# Fitting a nanobody loop to antibiotic biosynthesis monooxygenase

The site on this bacterial antibiotic biosynthesis monooxygenase posed a problem of mixed chemistry: greasy side chains lay among polar and charged ones, across helices, strands and loops. Covering nonpolar surface is generally favorable, but stripping water from a polar group is costly unless the binder supplies a new partner. All structures and binding effects described here were computed, and none was measured.

Target sequence: MNAHKVIIAGWFTVDPSKRDEVVKAHEDLVKRARQTPGCLDLAITADPVDPARINNFEFWQSEEDLQSFRAVANPPKQITPMLRVEMLKHEIDKSGPPF

Starting nanobody: QVQLVESGGGLVQPGGSLRLSCAASGFTFSDYEMNWVRQPPGKGLEWVSAIDESGSDKYYADSVEGRFTIIRDNDKKMVYLQMTSLKTEDTAVYYCARVVEVEFAYFNNKVEPEGQGTQVTVSS

Predicted complex (target, then binder):
Amino acid sequence: MNAHKVIIAGWFTVDPSKRDEVVKAHEDLVKRARQTPGCLDLAITADPVDPARINNFEFWQSEEDLQSFRAVANPPKQITPMLRVEMLKHEIDKSGPPF
Amino acid sequence: QVQLVESGGGLVQPGGSLRLSCAASGFTFSDYEMNWVRQPPGKGLEWVSAIDESGSDKYYADSVEGRFTIIRDNDKKMVYLQMTSLKTEDTAVYYCARVVEVEFAYFNNKVEPEGQGTQVTVSS
Repeated sequence: MNAHKVIIAGWFTVDPSKRDEVVKAHEDLVKRARQTPGCLDLAITADPVDPARINNFEFWQSEEDLQSFRAVANPPKQITPMLRVEMLKHEIDKSGPPF
Repeated sequence: QVQLVESGGGLVQPGGSLRLSCAASGFTFSDYEMNWVRQPPGKGLEWVSAIDESGSDKYYADSVEGRFTIIRDNDKKMVYLQMTSLKTEDTAVYYCARVVEVEFAYFNNKVEPEGQGTQVTVSS
């Protein structure tokens, strides 16, 4: 074992007039995360239905890899505050093909 | 216990003015950025305005810029929203809120209402 893979998944809302700007501002962070050892995937995306909603998905080889990236993430200057947040960490026992 | 108590709302005609107040207690007020958010009838929360800890940097939603002014008084632990040129679209429950840190590293500032809010109704 023994380190579980970790998923951080959920969403948050911002002022809908700023939502696309917030998503755009995170392009560099997403690119850097995807190049980081231990990052299996990371996406920060505009929701196709709710104009205020941004979806977050992160998939990490281990908790240690997640924490190492967070220490150097250097996120963009926050344009507007999050108004609602629903986010969970999942520790993964198994990971494999969906089919 | 953290408490934020909003007041000063009411019924006003389009073009009118109101000043909202927020009394804070239960935390070191001068350590926090303060915000106004609002909830229009049948809609979700919208961000309105923010003010930094010192009161020198102020920020506004596009829809209210030029009409609303945020002010703070750290000695009295108060934040205010001076509203002018009110429109029917400004009808909402208004909440003050402090910025809190969330344990989500890429997005660390969250604003949620903690008080009961104050109703502003702009109607002919």

Numbering runs sequentially along each chain, with no antibody scheme. The nanobody engaged mainly through its long CDR3 loop, using Phe104, Tyr106 and Phe107 for packing, and Asn109 and Val111 for backbone hydrogen bonds. A script chose the swaps, and each variant was built on the running best.

## The aromatic stretch of CDR3

The first variant had phenylalanine in place of Ala105, which only grazed the target's Arg70. Predicted binding was essentially unchanged, and the starting design remained the running best. The new ring lay against target Val85 and Met87, while the binder's Phe104 lost Met87, so one contact may simply have paid for another.

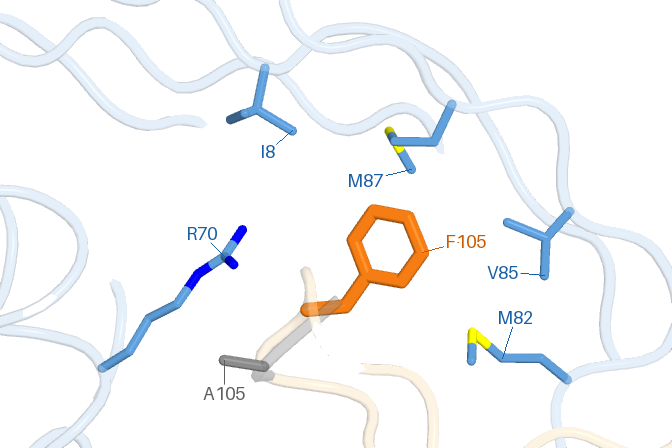
Phenylalanine in place of Ala105 near target Arg70, Val85 and Met87, with the old side chain gray, the new one orange and target residues blue. Only one of the repeated predictions is pictured each time, with dashes for its possible hydrogen bonds; only those that persist from model to model count as bonds in the text.

Next came aspartate in place of Tyr106. The tyrosine sat in a pocket formed by target Leu29, Leu42, Glu58, Phe69, Arg70 and Ala73, and hydrogen-bonded to Glu58. The swap was predicted to impair binding and was dropped. No reliable pose emerged, but a short acid would probably leave the pocket underfilled and repel Glu58.

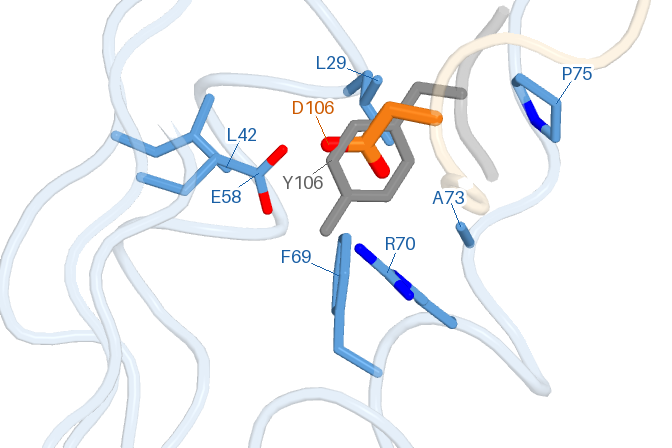
Aspartate in place of Tyr106, with target Leu29, Glu58 and Phe69.

A double variant put aspartate in place of Ala105, at the fringe of target Arg70, and valine in place of Tyr106, the partner of target Glu58. Predicted affinity fell, and neither swap was kept. The complex could not be modelled with confidence. Losing the tyrosine was a plausible cause, though the two effects could not be separated.

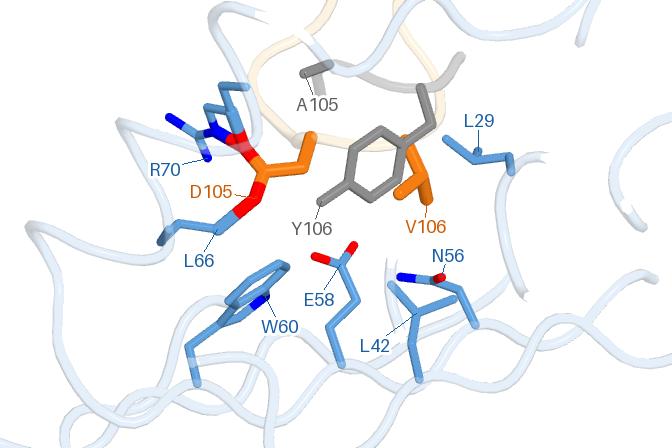
Aspartate in place of Ala105 and valine in place of Tyr106, with target Leu29, Glu58 and Arg70.

## The backbone pairing and the Glu58 pocket

Farther along the loop, tyrosine went in place of Val111, which rested on target Pro81 and paired its backbone with that of target Met82. Predicted binding was weaker, so valine stayed. The resulting pose was uncertain, but a bulky ring may be hard to accommodate where two backbones approach closely.

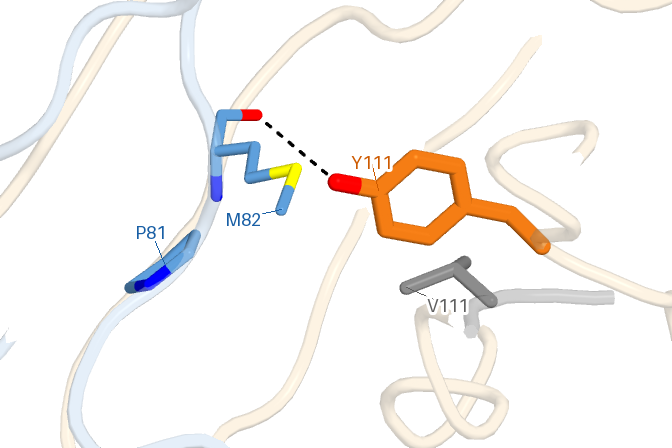
Tyrosine in place of Val111 beside target Pro81 and Met82, with the old binder laid onto the new pose.

Proline was then tried in place of Tyr106, whose ring lay among target Leu29, Phe69 and their neighbors. This variant was inferior by the score and was discarded. It gave no trustworthy structure, although proline has neither the reach of tyrosine nor a hydrogen-bond donor for target Glu58.

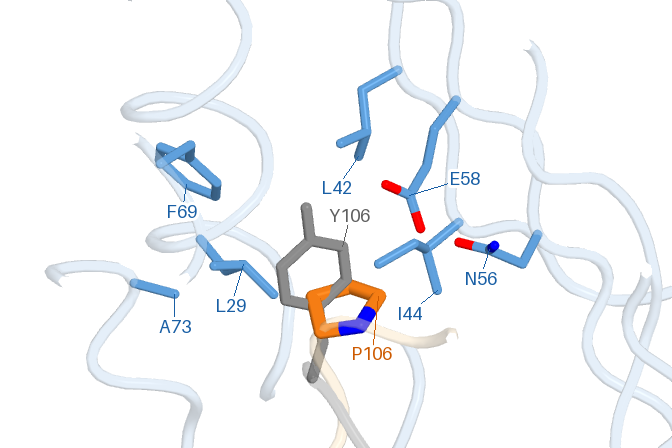
Proline in place of Tyr106, with target Leu29, Leu42, Glu58 and Phe69.

Another variant had isoleucine in place of Tyr106, again changing the occupant of the target's Glu58 pocket. The swap was expected to reduce affinity, and tyrosine was retained. With no dependable pose to inspect, the tentative lesson was that hydrophobicity alone did not satisfy this pocket.

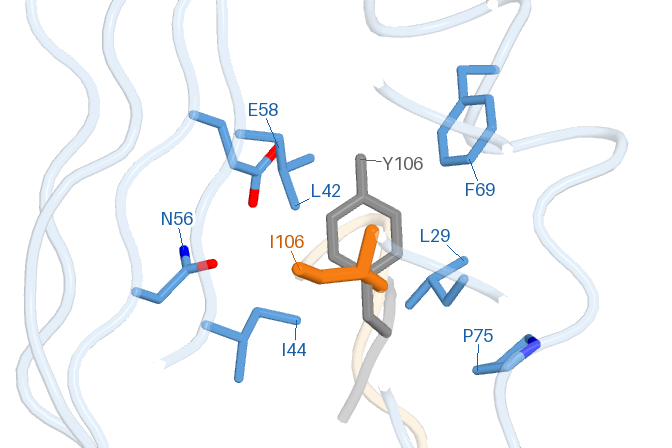
Isoleucine in place of Tyr106, with target Leu29, Ile44, Glu58 and Phe69.

## The strand surface and the neighboring pocket

Tyrosine went in place of Phe104, which leaned on target Met87. Predicted affinity rose, and this variant became the running best. Tyr104 lay against target Val85 instead. The binder's Ala105 gained target Phe12, and its Phe107 gained target Val22 and Gln78 while losing Ile44. No hydrogen bond to the target appeared for the added hydroxyl, so the benefit may have come from the loop settling differently.

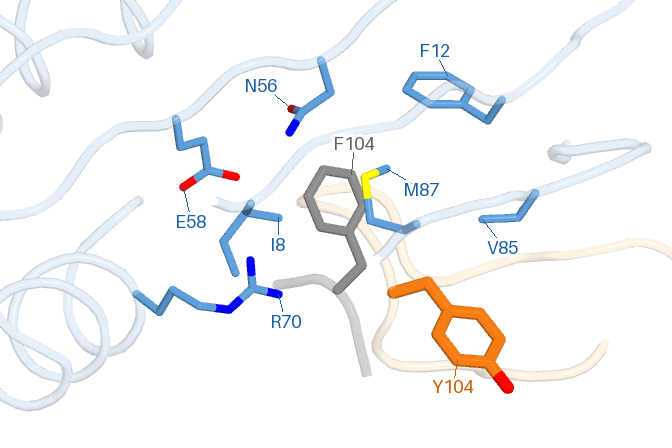
Tyrosine in place of Phe104, with target Phe12, Val85 and Met87.

On that background, glutamine was put in place of Tyr106, which now touched target Leu29, Phe69, Arg70 and Ala73 and still bonded to Glu58. Predicted binding was far weaker, and the swap was rejected. The binder's placement was unresolved. Glutamine can donate hydrogen bonds, which suggested that a donor without the broad ring was insufficient.

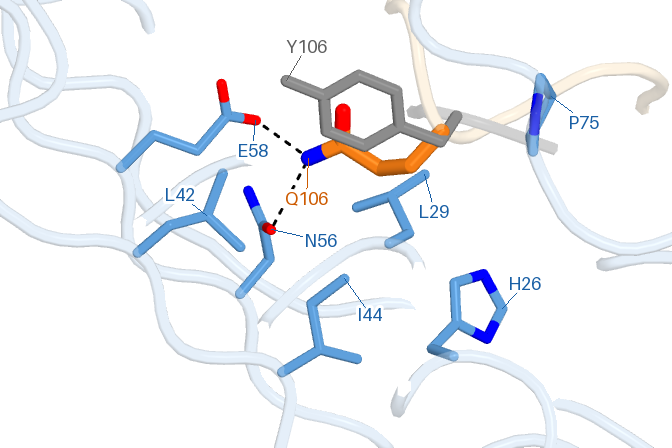
Glutamine in place of Tyr106, with target Leu29, Asn56 and Glu58.

Lysine in place of Tyr106 exchanged the same ring contacts and Glu58 partner for a flexible cation. It was predicted to impair binding severely and was not kept. No credible pose supported a salt bridge to target Glu58, and burying a charge among nonpolar residues would probably be expensive.

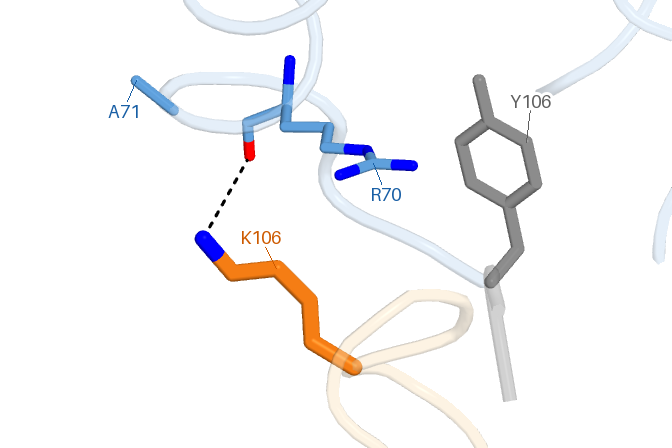
Lysine in place of Tyr106 near target Arg70 and Ala71, with the old binder laid onto the new pose.

## Around target His26, Gln78 and Phe12

Leucine was tried in place of Asn108, which made a backbone hydrogen bond to target Gln78. Predicted affinity fell, so asparagine stayed. Leu108 kept that bond and reached target Pro75. Elsewhere the binder gained contacts with target Met82, Arg70 and Met87, but Ala105, Phe107 and Val111 lost target Phe12, Gln78 and Leu83, respectively. This mixed exchange did not clearly explain the result.

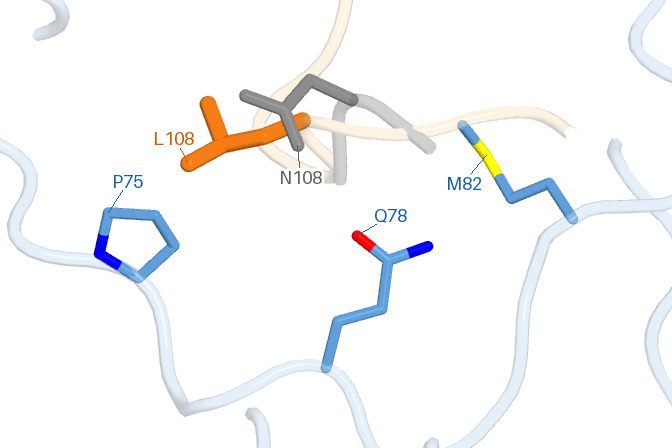
Leucine in place of Asn108, with target Pro75, Gln78 and Met82.

The next variant combined aspartate in place of Tyr59, which had no consistent target contact, with aspartate in place of Phe107, which touched target Val22, His26, Pro76, Gln78 and Met82. Predicted binding was much stronger, and both swaps entered the running best.

Asp107 hydrogen-bonded to target His26 and stayed against Gln78, while Asp59 found no lasting partner. The binder's Tyr104 gained target Met87, and its Leu45 took over target Leu83 from Trp47. Giving the histidine a polar partner was an attractive explanation, but this variant could not divide the credit between the swaps.

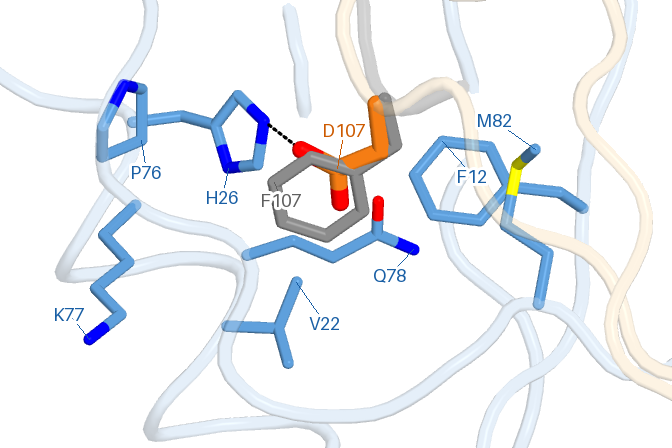
Aspartate in place of Phe107, with target Val22, His26, Gln78 and Met82.

Tryptophan then went in place of Ala105, which by now touched target Phe12 and made a backbone hydrogen bond to Arg70. The swap was expected to reduce affinity and was set aside. The indole contacted target Leu29, Leu42, Glu58, Trp60, Phe69, Arg70 and Ala73, largely the pocket used by the binder's Tyr106. Meanwhile Tyr104 lost target Val85, and Asn108 and Asn109 lost contacts with target Gln78. Competition between two large rings may have distorted the loop.

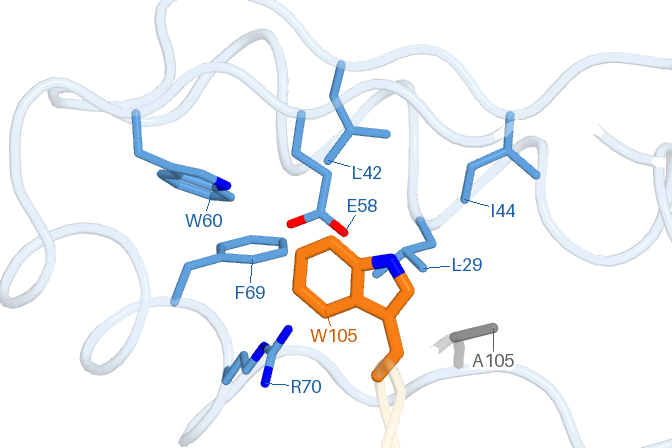
Tryptophan in place of Ala105 among target Leu29, Glu58, Trp60 and Phe69, with the old binder laid onto the new pose.

Asparagine in place of Asp107 neutralized the residue that bonded to target His26 and touched Gln78. The variant was inferior by the score, and aspartate remained. Asn107 lay against target Phe12, Gln78 and Met82 without the histidine bond, and the binder's Val111 lost target Leu83. Because the two side chains are nearly the same size, this pointed to a role for the carboxylate itself.

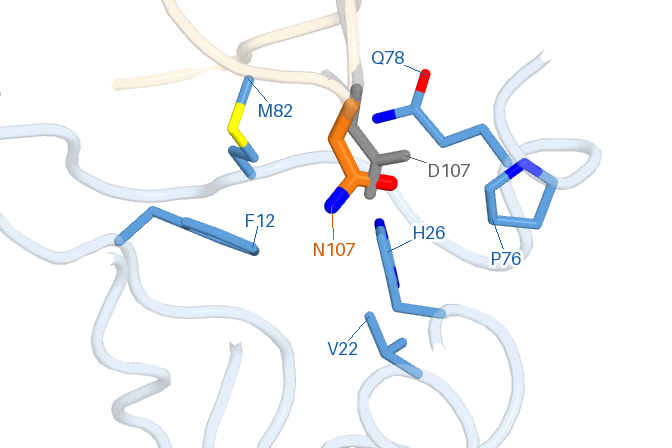
Asparagine in place of Asp107, with target Phe12, His26, Gln78 and Met82.

## The pocket and the adjoining strands

Two swaps came together next: histidine in place of Tyr106, the partner of target Glu58, and arginine in place of Asp107, the partner of target His26. Predicted affinity fell sharply, and neither was carried forward. The binder shifted, with His106 bonding to target His26 and touching Leu29 and Pro75, while Arg107 held no stable contact. Its Asn108 gained target Met82 but lost the Gln78 bond, and Trp47 and Ala105 left target Asp15 and Phe12. Removing both original polar pairings probably unseated the loop.

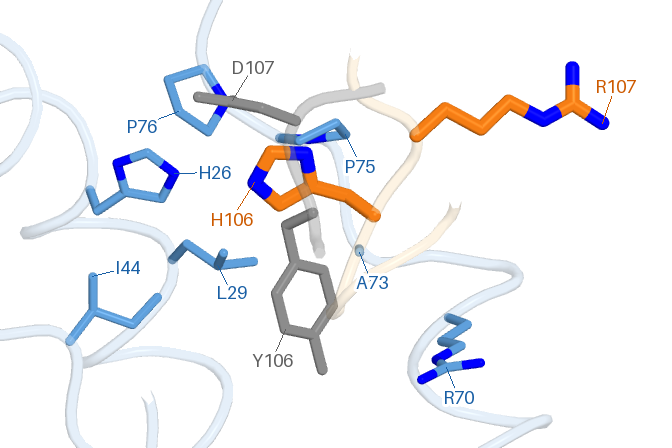
Histidine in place of Tyr106 and arginine in place of Asp107, with target His26, Leu29 and Pro75.

Proline in place of Tyr106 came up again, now beside Asp107, with the tyrosine still filling the target's Glu58 pocket. Predicted binding was far weaker, leaving the running best unchanged. Pro106 touched target Phe12 and Asn56 but none of the tyrosine's partners. The binder's Trp47, Ala105 and Asn108 also lost their respective contacts with target Asp15, Phe12 and Gln78, suggesting that the tyrosine helped position the wider interface.

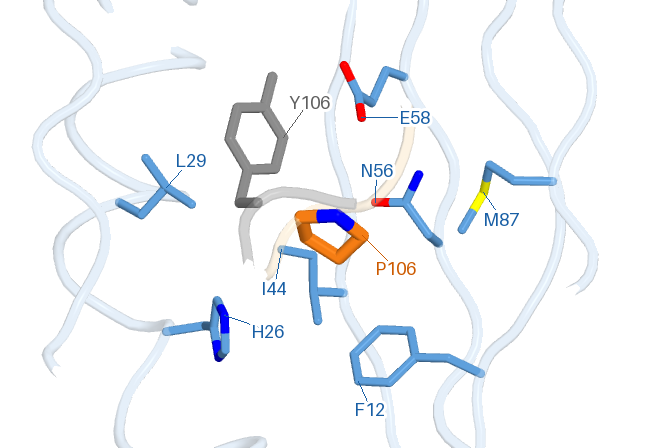
Proline in place of Tyr106, with target Phe12, Asn56 and Glu58.

Phenylalanine in place of Tyr104 removed the hydroxyl from a ring that now covered target Val85 and Met87. This was predicted to impair binding, so tyrosine was kept. Phe104 held only Val85, while the binder's Ala105 gained target Met82. Tyrosine had thus been preferred in both backgrounds, perhaps through ring placement, although no single contact of that ring explained both comparisons.

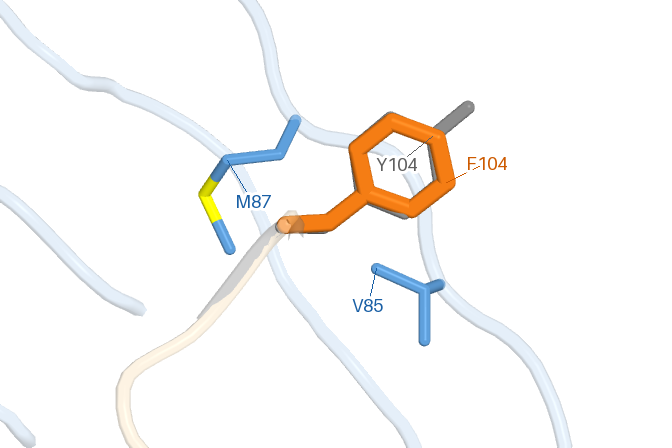
Phenylalanine in place of Tyr104, with target Val85 and Met87.

## Around target Met82

Leucine went in place of Lys110, which lay against target Met82 and Val85. The swap was expected to enhance affinity, and it joined the running best. Leu110 contacted target Met82, Leu83 and Arg84, although the binder's Val111 lost Leu83. A nonpolar side chain probably suited this strand better, and removing a positive charge near Arg84 may also have helped.

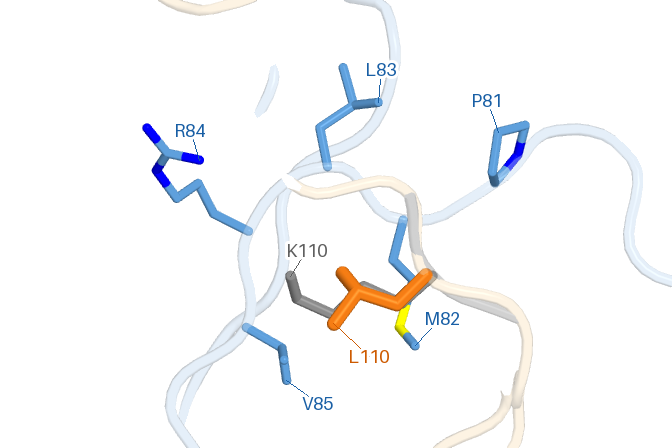
Leucine in place of Lys110, with target Met82, Leu83, Arg84 and Val85.

Lysine was put in place of Val111, still resting on target Pro81 and paired with the Met82 backbone. Predicted affinity fell steeply, and valine was retained. No convincing pose was found. Together with the earlier tyrosine swap, this suggested a need for a compact nonpolar residue, with valine's preference for extended backbones perhaps supporting the pairing.

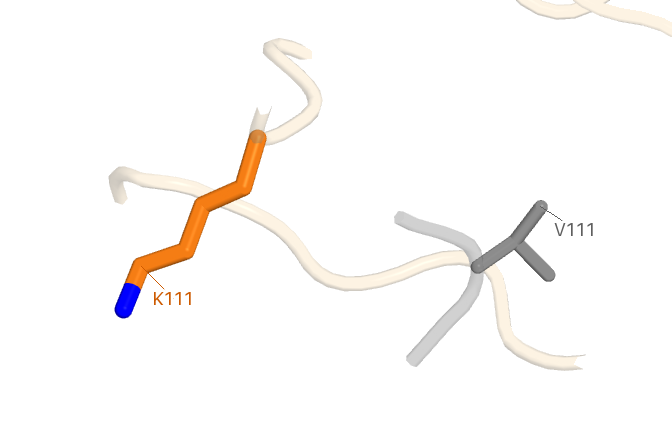
Lysine in place of Val111, with the old binder laid onto the new pose and no target residue near enough to draw.

Leucine was tried in place of Asp107, which bonded to target His26 and touched Gln78 and Met82. Predicted binding was weaker, so aspartate stayed. Leu107 contacted target Phe12, His26, Gln78 and Met82, but the hydrogen bond was gone and the binder's Leu110 lost target Arg84. As with asparagine, extra packing apparently did not make up for the carboxylate.

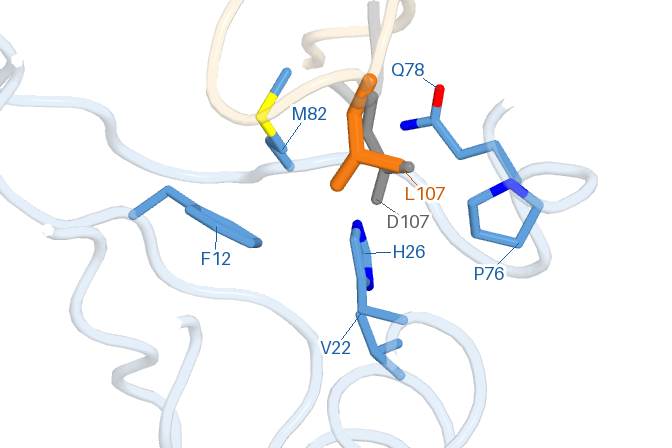
Leucine in place of Asp107, with target Phe12, His26, Gln78 and Met82.

## The whole interface

The best design overall carried aspartate in place of Tyr59, tyrosine in place of Phe104, aspartate in place of Phe107 and leucine in place of Lys110. Its predicted binding was much stronger than that of the start, and its interface was modelled with confidence.

Final nanobody: QVQLVESGGGLVQPGGSLRLSCAASGFTFSDYEMNWVRQPPGKGLEWVSAIDESGSDKDYADSVEGRFTIIRDNDKKMVYLQMTSLKTEDTAVYYCARVVEVEYAYDNNLVEPEGQGTQVTVSS

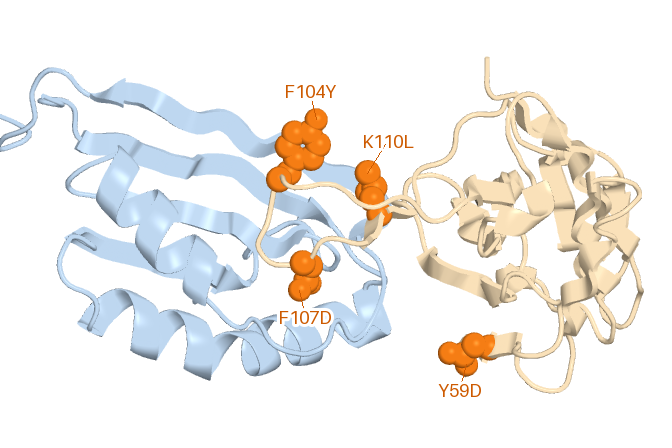
The whole final complex, with the target pale blue, the binder pale orange and side chains that differ from the start as orange spheres.

The predictions favored a binder anchored by tyrosine at 106, whose ring filled a largely nonpolar pocket while bonding to target Glu58. Beside it they favored aspartate at 107 for target His26. Along the target's strand they preferred tyrosine at 104 over Val85 and Met87, and leucine at 110 against Met82, Leu83 and Arg84. Valine suited binder position 111, which joined Asn109 in backbone pairing with target Met82. Alanine sufficed at 105, and asparagine was preferred to leucine at 108.

The binder's Leu45, Glu46 and Trp47 added contacts, and its Glu112 formed a salt bridge with target Arg84, but these positions were never varied. Asp59 was never tested alone.

The predictions argued against replacing Tyr106, giving up the carboxylate at 107, putting tryptophan at 105, or placing a bulky or positively charged residue at 111. Overall, they favored nonpolar packing that left the target's Glu58, His26 and Met82 backbone with their hydrogen-bond partners.